# Designing an antibody Fv against ribonuclease P protein component 4

The target is ribonuclease P protein component 4 from Candidatus Thorarchaeota.

Target sequence (residues cited without a prefix): MSKRSHPRVKAKRLAEVRVEILWEQAKKAIKSGRPEIARQQMFSARKIAQRTRTKLPQHINRRVCRSCGSILVPGDNCRVRVRHNRSKHLAVTCLNCGRVKRYDINK

Starting Fv (heavy chain H: and light chain L:, each numbered sequentially): VH: QITLKESGPTLVKPTQTLTLTCTFSGFSIEEDDAGISWIRQPPGKALEWLALIDDDDYTKNNPSLKSRLTVTKDTSKNQVVLTMTNMDPVDTATYYCARNDGDSNLDYWGQGTLVTVSS VL: DIQMTQSPSSLSTSVGDRVTITCRASQGIWNALAWYQQKPGKAPKLLIYEASSLYSGVASRFSGSGSGTDFTFTISSLQPEDVATYFCQQRFQMPYTFGQGTKLEIK

Predicted structure:
Amino acid sequence: MSKRSHPRVKAKRLAEVRVEILWEQAKKAIKSGRPEIARQQMFSARKIAQRTRTKLPQHINRRVCRSCGSILVPGDNCRVRVRHNRSKHLAVTCLNCGRVKRYDINK
Amino acid sequence: QITLKESGPTLVKPTQTLTLTCTFSGFSIEEDDAGISWIRQPPGKALEWLALIDDDDYTKNNPSLKSRLTVTKDTSKNQVVLTMTNMDPVDTATYYCARNDGDSNLDYWGQGTLVTVSS
Amino acid sequence: DIQMTQSPSSLSTSVGDRVTITCRASQGIWNALAWYQQKPGKAPKLLIYEASSLYSGVASRFSGSGSGTDFTFTISSLQPEDVATYFCQQRFQMPYTFGQGTKLEIK
């Protein structure tokens, strides 16, 4: 007798696996000097997450530019600064597209 | 109140160097994680992004004009300066400076200055 | 460089009508797209960023949608003060590039 799983649970689990595979492939693309391929793989991962109404895991989300999909490498393609305007925060600037992402710093 | 204003010559002869100054107020490049972009618009044509300078003196030039462009800033005067060498009549355009806000992109623009390149 | 193709190049319609303008990118740009309004003799004004986010102080009749390569800008009910040229701009990577513009007129 075959066992059935809930289709929605199976689809979300498959989406999570596919996103992690794309992330590993994107990291390989970065190591081989192919950042444009890595960005396309992160674009695909975002599309999968959107279709299945899942979120990118934090370990991916914090390392990928929200605007252009660049995998952020401090000292190479992004700049990190501590700023104090309005509140103390970490400003991460993607040098490919100019996006600034801010992370609040607790006292 | 955020404002930007371009100043410089309105007539330049071919081969001369254009120098334009953007004077801004109401924000700080360093304090607001901001930058300044230069953009031009030839009469009746599309906008062309020229260059960016940010709080760390990081600059990025449009590759099509890379060797002709230099952007510098003087934050004590709230000014950014664009220098463009070897001007040609095809460079006739209205030149704008605009704030690069890291989230919303080019959110405040100067009024622009028309630069005509002719003999 | 990423080419931005905008259509139509010009549009003439009546007050109160719905206006739709499209923008296509030569490659996927996620949602890294902005829409600007430019009135004659004036500087451009930012209306929409990240494809669909309304900039502060912009009237709610303006909206944007799309992701990837195909984007749409909409004025839900045209007003007389909306006569202008509208253009899109990608911020996915530098150099930033703009559409050729759509001149909007009232019949």

Every structure and binding effect here is a computed prediction, presumably a fair guess, and none has been measured.

## CDR-L3 and the other loops

What do L:Y55Q in CDR-L2 and L:F92M in CDR-L3 do to the starting design?

Result: Predicted affinity is lower, so the start remains the incumbent, the best design so far. L:Y55 has no lasting contact, whereas L:F92 rests against R39 and C68 and makes a backbone hydrogen bond to N96. Flexible methionine may replace that ring poorly, but the variant cannot be placed reliably on the target.

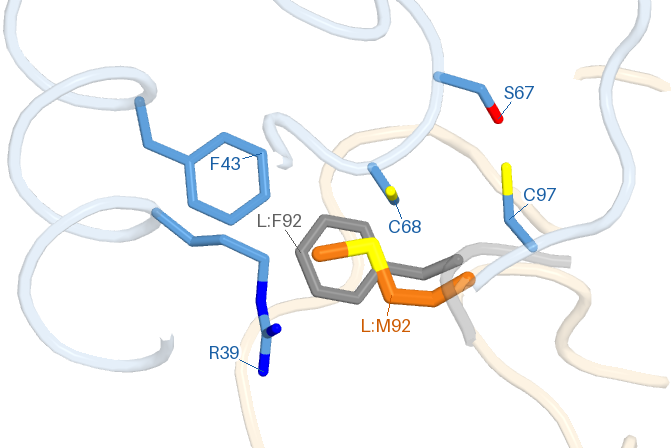
L:F92M near R39, F43 and C68, with the old side chain gray, the new one orange and target residues blue. Dashes in these pictures mark polar contacts in a single prediction; the discussion ignores those that don't recur across predictions.

What about H:E31R in CDR-H1, H:Y58R in CDR-H2 and L:F92L?

Result: These mutations are expected to reduce affinity greatly. In the incumbent, H:E31 meets N85, H:Y58 covers L95 and L:F92 lies against R39 and C68. The new binding mode is uncertain, but removing aromatic rings while adding positive charge plausibly suits this arginine-rich target badly.

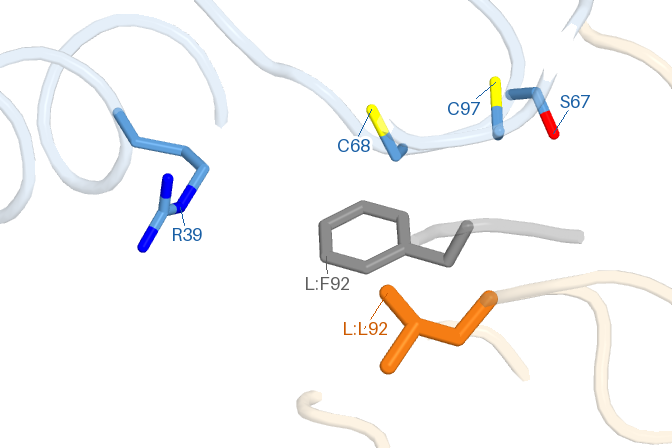
L:F92L beside R39, C68 and C97.

How does a variant with H:D33Y and L:R91Y fare?

Result: Its predicted affinity is much lower. H:D33 forms salt bridges with R83 and R102 and a hydrogen bond to H89, while L:R91 touches R99 despite their like charges. Tyrosines remove both the attraction and the repulsion. With no dependable model of the complex, neither mutation can be singled out.

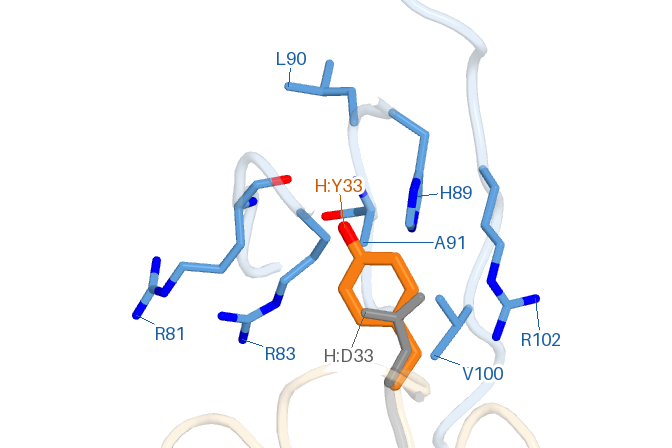
H:D33Y, overlaid on the incumbent's pose, among R83, H89 and R102.

What follows from L:Q93V and L:Y96I, both in CDR-L3?

Result: Predicted affinity falls sharply. L:Q93 only grazes R39, N96 and C97, but L:Y96 lies against C97 and hydrogen-bonds to its backbone. An isoleucine side chain cannot make that bond, a possible cause, although the variant's own contacts are unresolved.

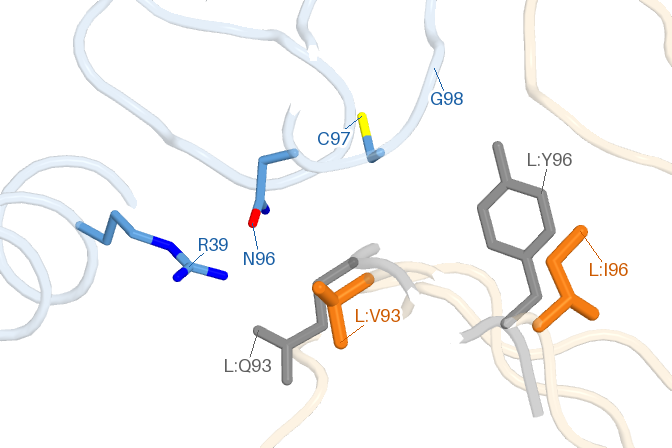
L:Q93V and L:Y96I near R39, N96 and C97.

## The target's strands and helix

What happens with H:D33Y, H:G102L in CDR-H3 and L:N31D in CDR-L1?

Result: A large reduction in affinity is expected. H:G102 pairs backbone to backbone with V100, a close approach that leucine might obstruct. H:D33 gives up its salt bridges, and L:N31 has only faint contact with R46 and R66 to lose. No trustworthy pose emerges to separate these effects.

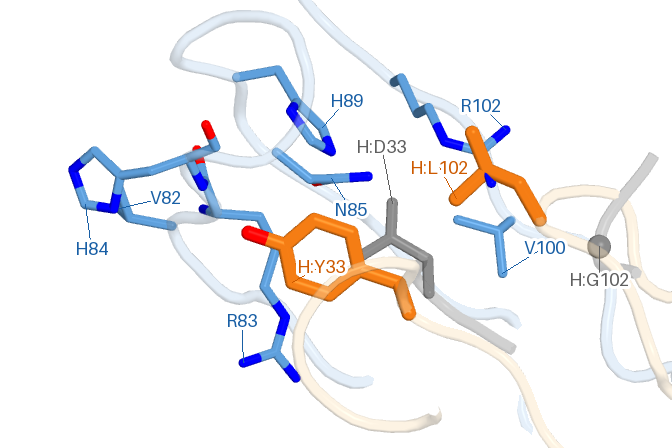
H:D33Y and H:G102L, overlaid on the incumbent's pose, near R83, V100 and R102.

What happens when H:D33Y comes with H:S104A and L:N31Y?

Result: Predicted affinity is higher, and this variant becomes the incumbent. H:Y33 trades salt bridges for broad contact with R83, H89, A91, V100 and R102 on the strands, keeping a hydrogen bond to H89. H:A104 reaches G98, where serine had no stable partner. L:Y31 settles against helix residues F43 and R46 and hydrogen-bonds to Q50.

Elsewhere, framework residue L:S67 engages F43 and K47, L:W30 bonds to the R39 backbone, and L:M94 loses its packing against C97. Tyrosine plausibly suits both patches because its ring can lie along arginine side chains while its hydroxyl bonds. Yet H:D33Y also appears in two losing variants, so the credit belongs to the combination.

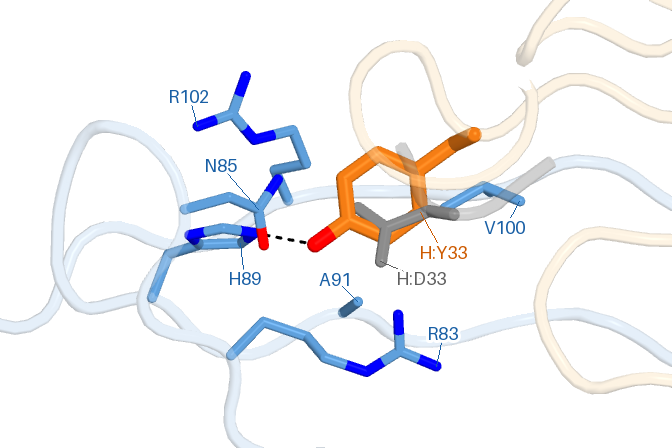
H:D33Y with R83, H89, A91, V100 and R102.

How do L:Y31Q and L:F92L compare with this incumbent?

Result: They are expected to reduce affinity substantially. The rings that meet F43 and R46 (L:Y31) and R39 and C68 (L:F92) both disappear. Smaller side chains probably cover this surface less well, though their placement is uncertain.

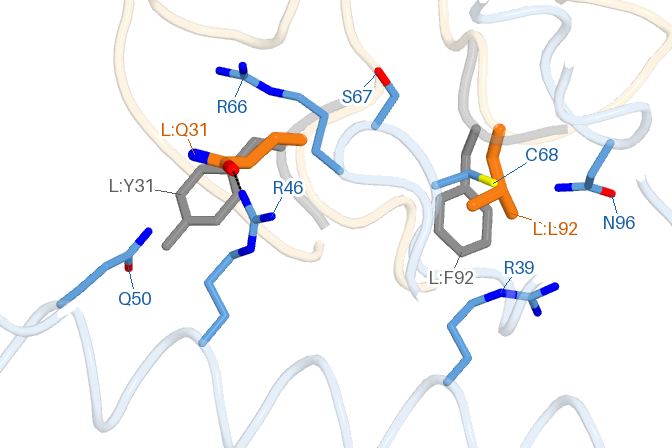
L:F92L and L:Y31Q near R39, R46, Q50 and C68.

What is the effect of H:E31T, H:Y58Q and H:G102D?

Result: Predicted affinity is far lower. H:E31 now only brushes N85 and R86, so the likelier costs are losing the H:Y58 ring on L95 and disturbing the H:G102 backbone bond to V100. The complex is too poorly defined to confirm either.

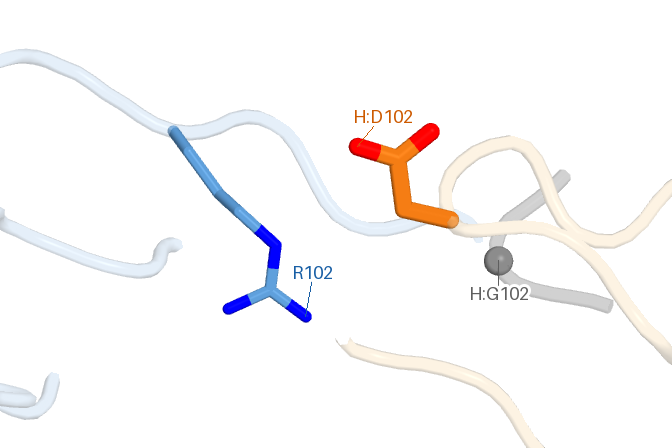
H:G102D beside the target's R102.

## The edge near R39 and N96

Where do L:Y31D, L:R91H and L:Q93E take the design?

Result: Predicted affinity drops. L:E93 gains a salt bridge to R39, but L:D31 keeps none of tyrosine's contacts with F43, R46 and Q50. L:H91 escapes the repulsion from R99 while losing a hydrogen bond to S67, and L:S67 leaves F43. Better charge matching apparently cannot offset the lost helix contacts.

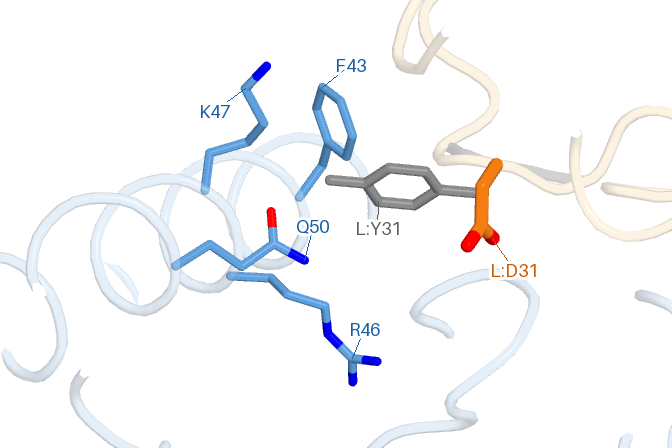
L:Y31D facing F43, R46, K47 and Q50.

What comes of H:A104W with L:Q93L?

Result: The pair is expected to reduce affinity. H:W104 adds C97 to alanine's contact with G98, and L:L93 stays as peripheral as glutamine. Hydrogen bonds form from H:K60 to L95 and L:W30 to R66, but break from L:W30 to R39, L:R91 to S67 and L:M94 to N96. The bulky ring may shift the interface without improving its fit.

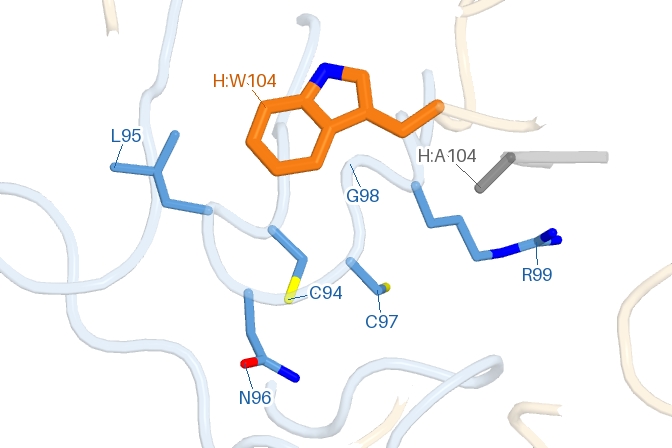
H:A104W near C97, G98 and R99.

What comes of H:G35A in CDR-H1 with L:Q93E?

Result: The pair is expected to enhance affinity, and both mutations join the incumbent. L:E93 turns a glancing contact into a salt bridge with R39 and leans against N96. That is an attractive explanation, but H:G35A, which touches the target neither before nor after, could help by stiffening its loop.

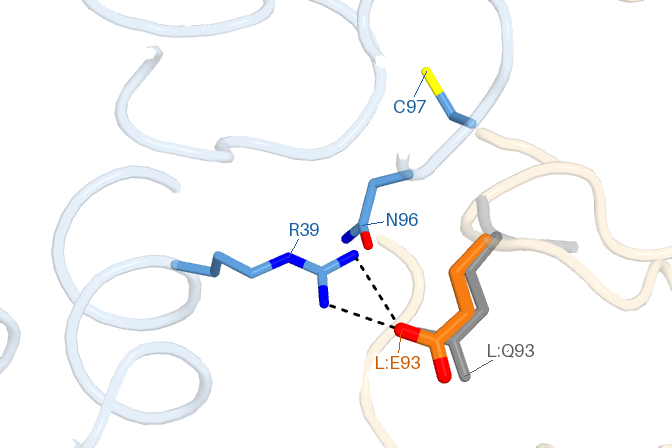
L:Q93E with R39, N96 and C97.

## CDR-H3 and the flanking loops

How do H:D56N in CDR-H2 and H:N100R in CDR-H3 affect binding?

Result: Predicted affinity is much higher, making this the incumbent. H:N56 stays against R79 but gives up salt bridges to R79 and R83. H:R100 reaches C97 and G98, where asparagine had no persistent contact. H:E30 gains a backbone hydrogen bond to R83, and H:K60 bonds to the L95 and N96 backbones, while H:Y33, L:W30 and L:F92 shed some contact.

The gain comes despite added positive charge, which suggests that reach and fit outweigh net charge here. Neither mutation is tested alone.

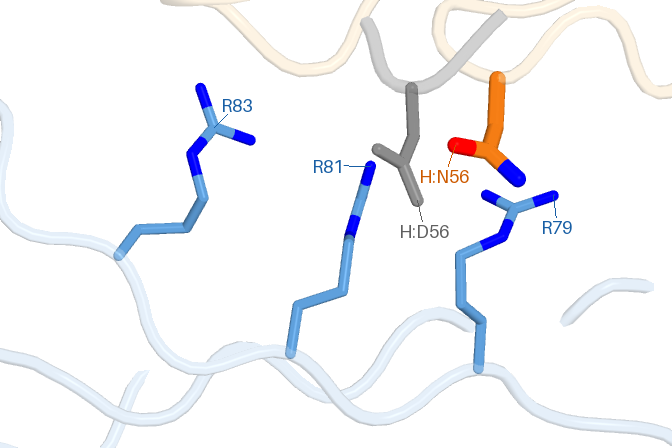
H:D56N beside R79, R81 and R83.

What about L:E50Y in CDR-L2, together with L:R91H and L:E93Q?

Result: A steep loss of affinity is predicted. L:Y50 still touches R66 and S67 and bonds to the R66 backbone, but glutamate's salt bridges to R66 and R99 vanish, as does the bridge from H:D55 to R81. L:H91 is marginal, like the arginine it replaces. L:Q93 hydrogen-bonds to R39, which L:E93 by now only skims. The lost charge pairs seem the likeliest cause.

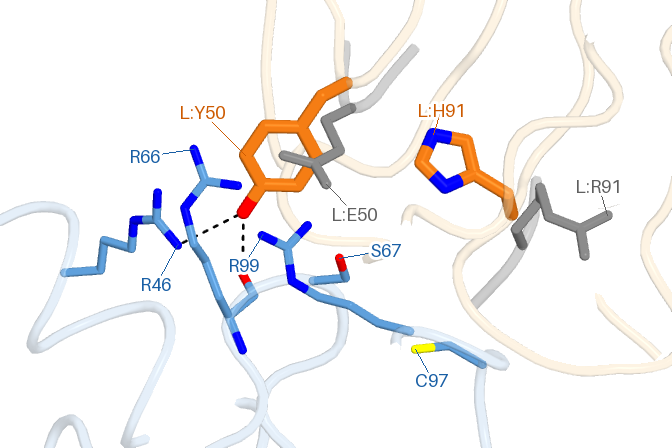
L:E50Y and L:R91H near R66, S67, C97 and R99.

How does the design respond to H:R100T, L:W30T and L:F92W?

Result: Predicted affinity is far lower. L:W30 nestles among M42, F43, R46, V64, C68 and G69, a space threonine is probably too small to fill. H:T100 may fall short of C97 and G98, and L:W92 may crowd R39. These remain inferences, since the variant finds no convincing placement.

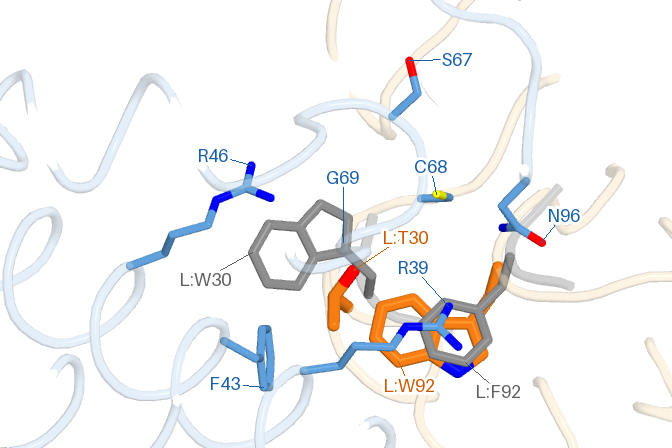
L:W30T and L:F92W near R39, F43, R46 and C68.

What do H:Y33E and H:R100K bring?

Result: They are expected to reduce affinity. H:E33 forms a salt bridge with R102 and keeps the H89 bond, but loses tyrosine's contact with R81, A91 and V100. H:K100 bonds to the G98 backbone but leaves C97. H:D32 gains a salt bridge to R86, while H:D55 loses R81 and H:A104 loses C97 and R99. Broad coverage appears to matter more than the new charge pairs.

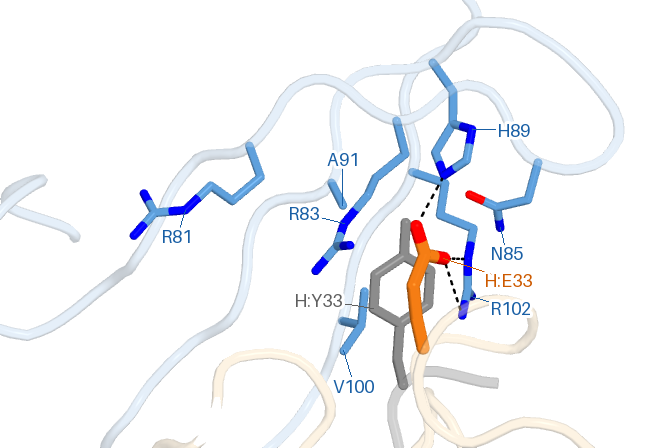
H:Y33E among R83, H89, V100 and R102.

## The whole interface

The best design carries H:D33Y, H:G35A, H:D56N, H:N100R, H:S104A, L:N31Y and L:Q93E. Its interface is confidently modelled, and its predicted affinity is much higher than the starting design's.

Final sequence: VH: QITLKESGPTLVKPTQTLTLTCTFSGFSIEEDYAAISWIRQPPGKALEWLALIDDNDYTKNNPSLKSRLTVTKDTSKNQVVLTMTNMDPVDTATYYCARRDGDANLDYWGQGTLVTVSS VL: DIQMTQSPSSLSTSVGDRVTITCRASQGIWYALAWYQQKPGKAPKLLIYEASSLYSGVASRFSGSGSGTDFTFTISSLQPEDVATYFCQQRFEMPYTFGQGTKLEIK

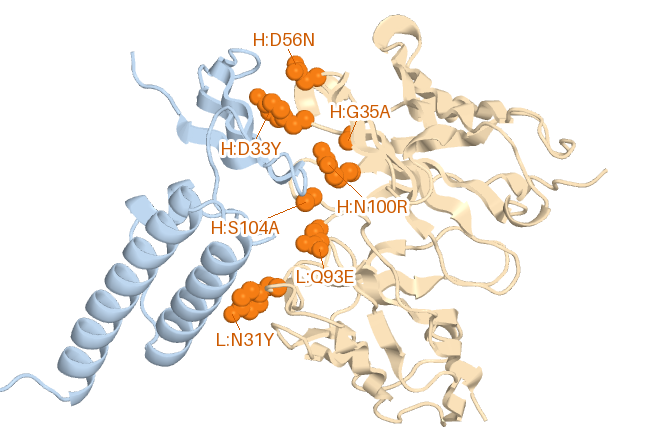
The final complex, with the target pale blue, the binder pale orange and side chains that differ from the start as orange spheres.

The predictions favor aromatic coverage supported by well-placed acids, though every variant changes several positions at once. On the helix side, they favor rings at L:W30, L:Y31 and L:F92, with acidic L:E50 pairing with R66 and R99. On the strands, they favor tyrosine at H:33, acidic H:D54 and H:D55 near R79, and glycine at H:102 against V100. The stretch from L95 to R99 is best served by long H:R100, small H:A104, aromatic H:Y58, and hydrogen bonds to its backbone from H:K60 and L:Y96.

They disfavor stripping out these rings, enlarging H:G102 or H:A104, and neutralizing L:E50. Although the target is rich in arginine, they also argue against trading a well-fitted tyrosine for an acid merely to complement its charge.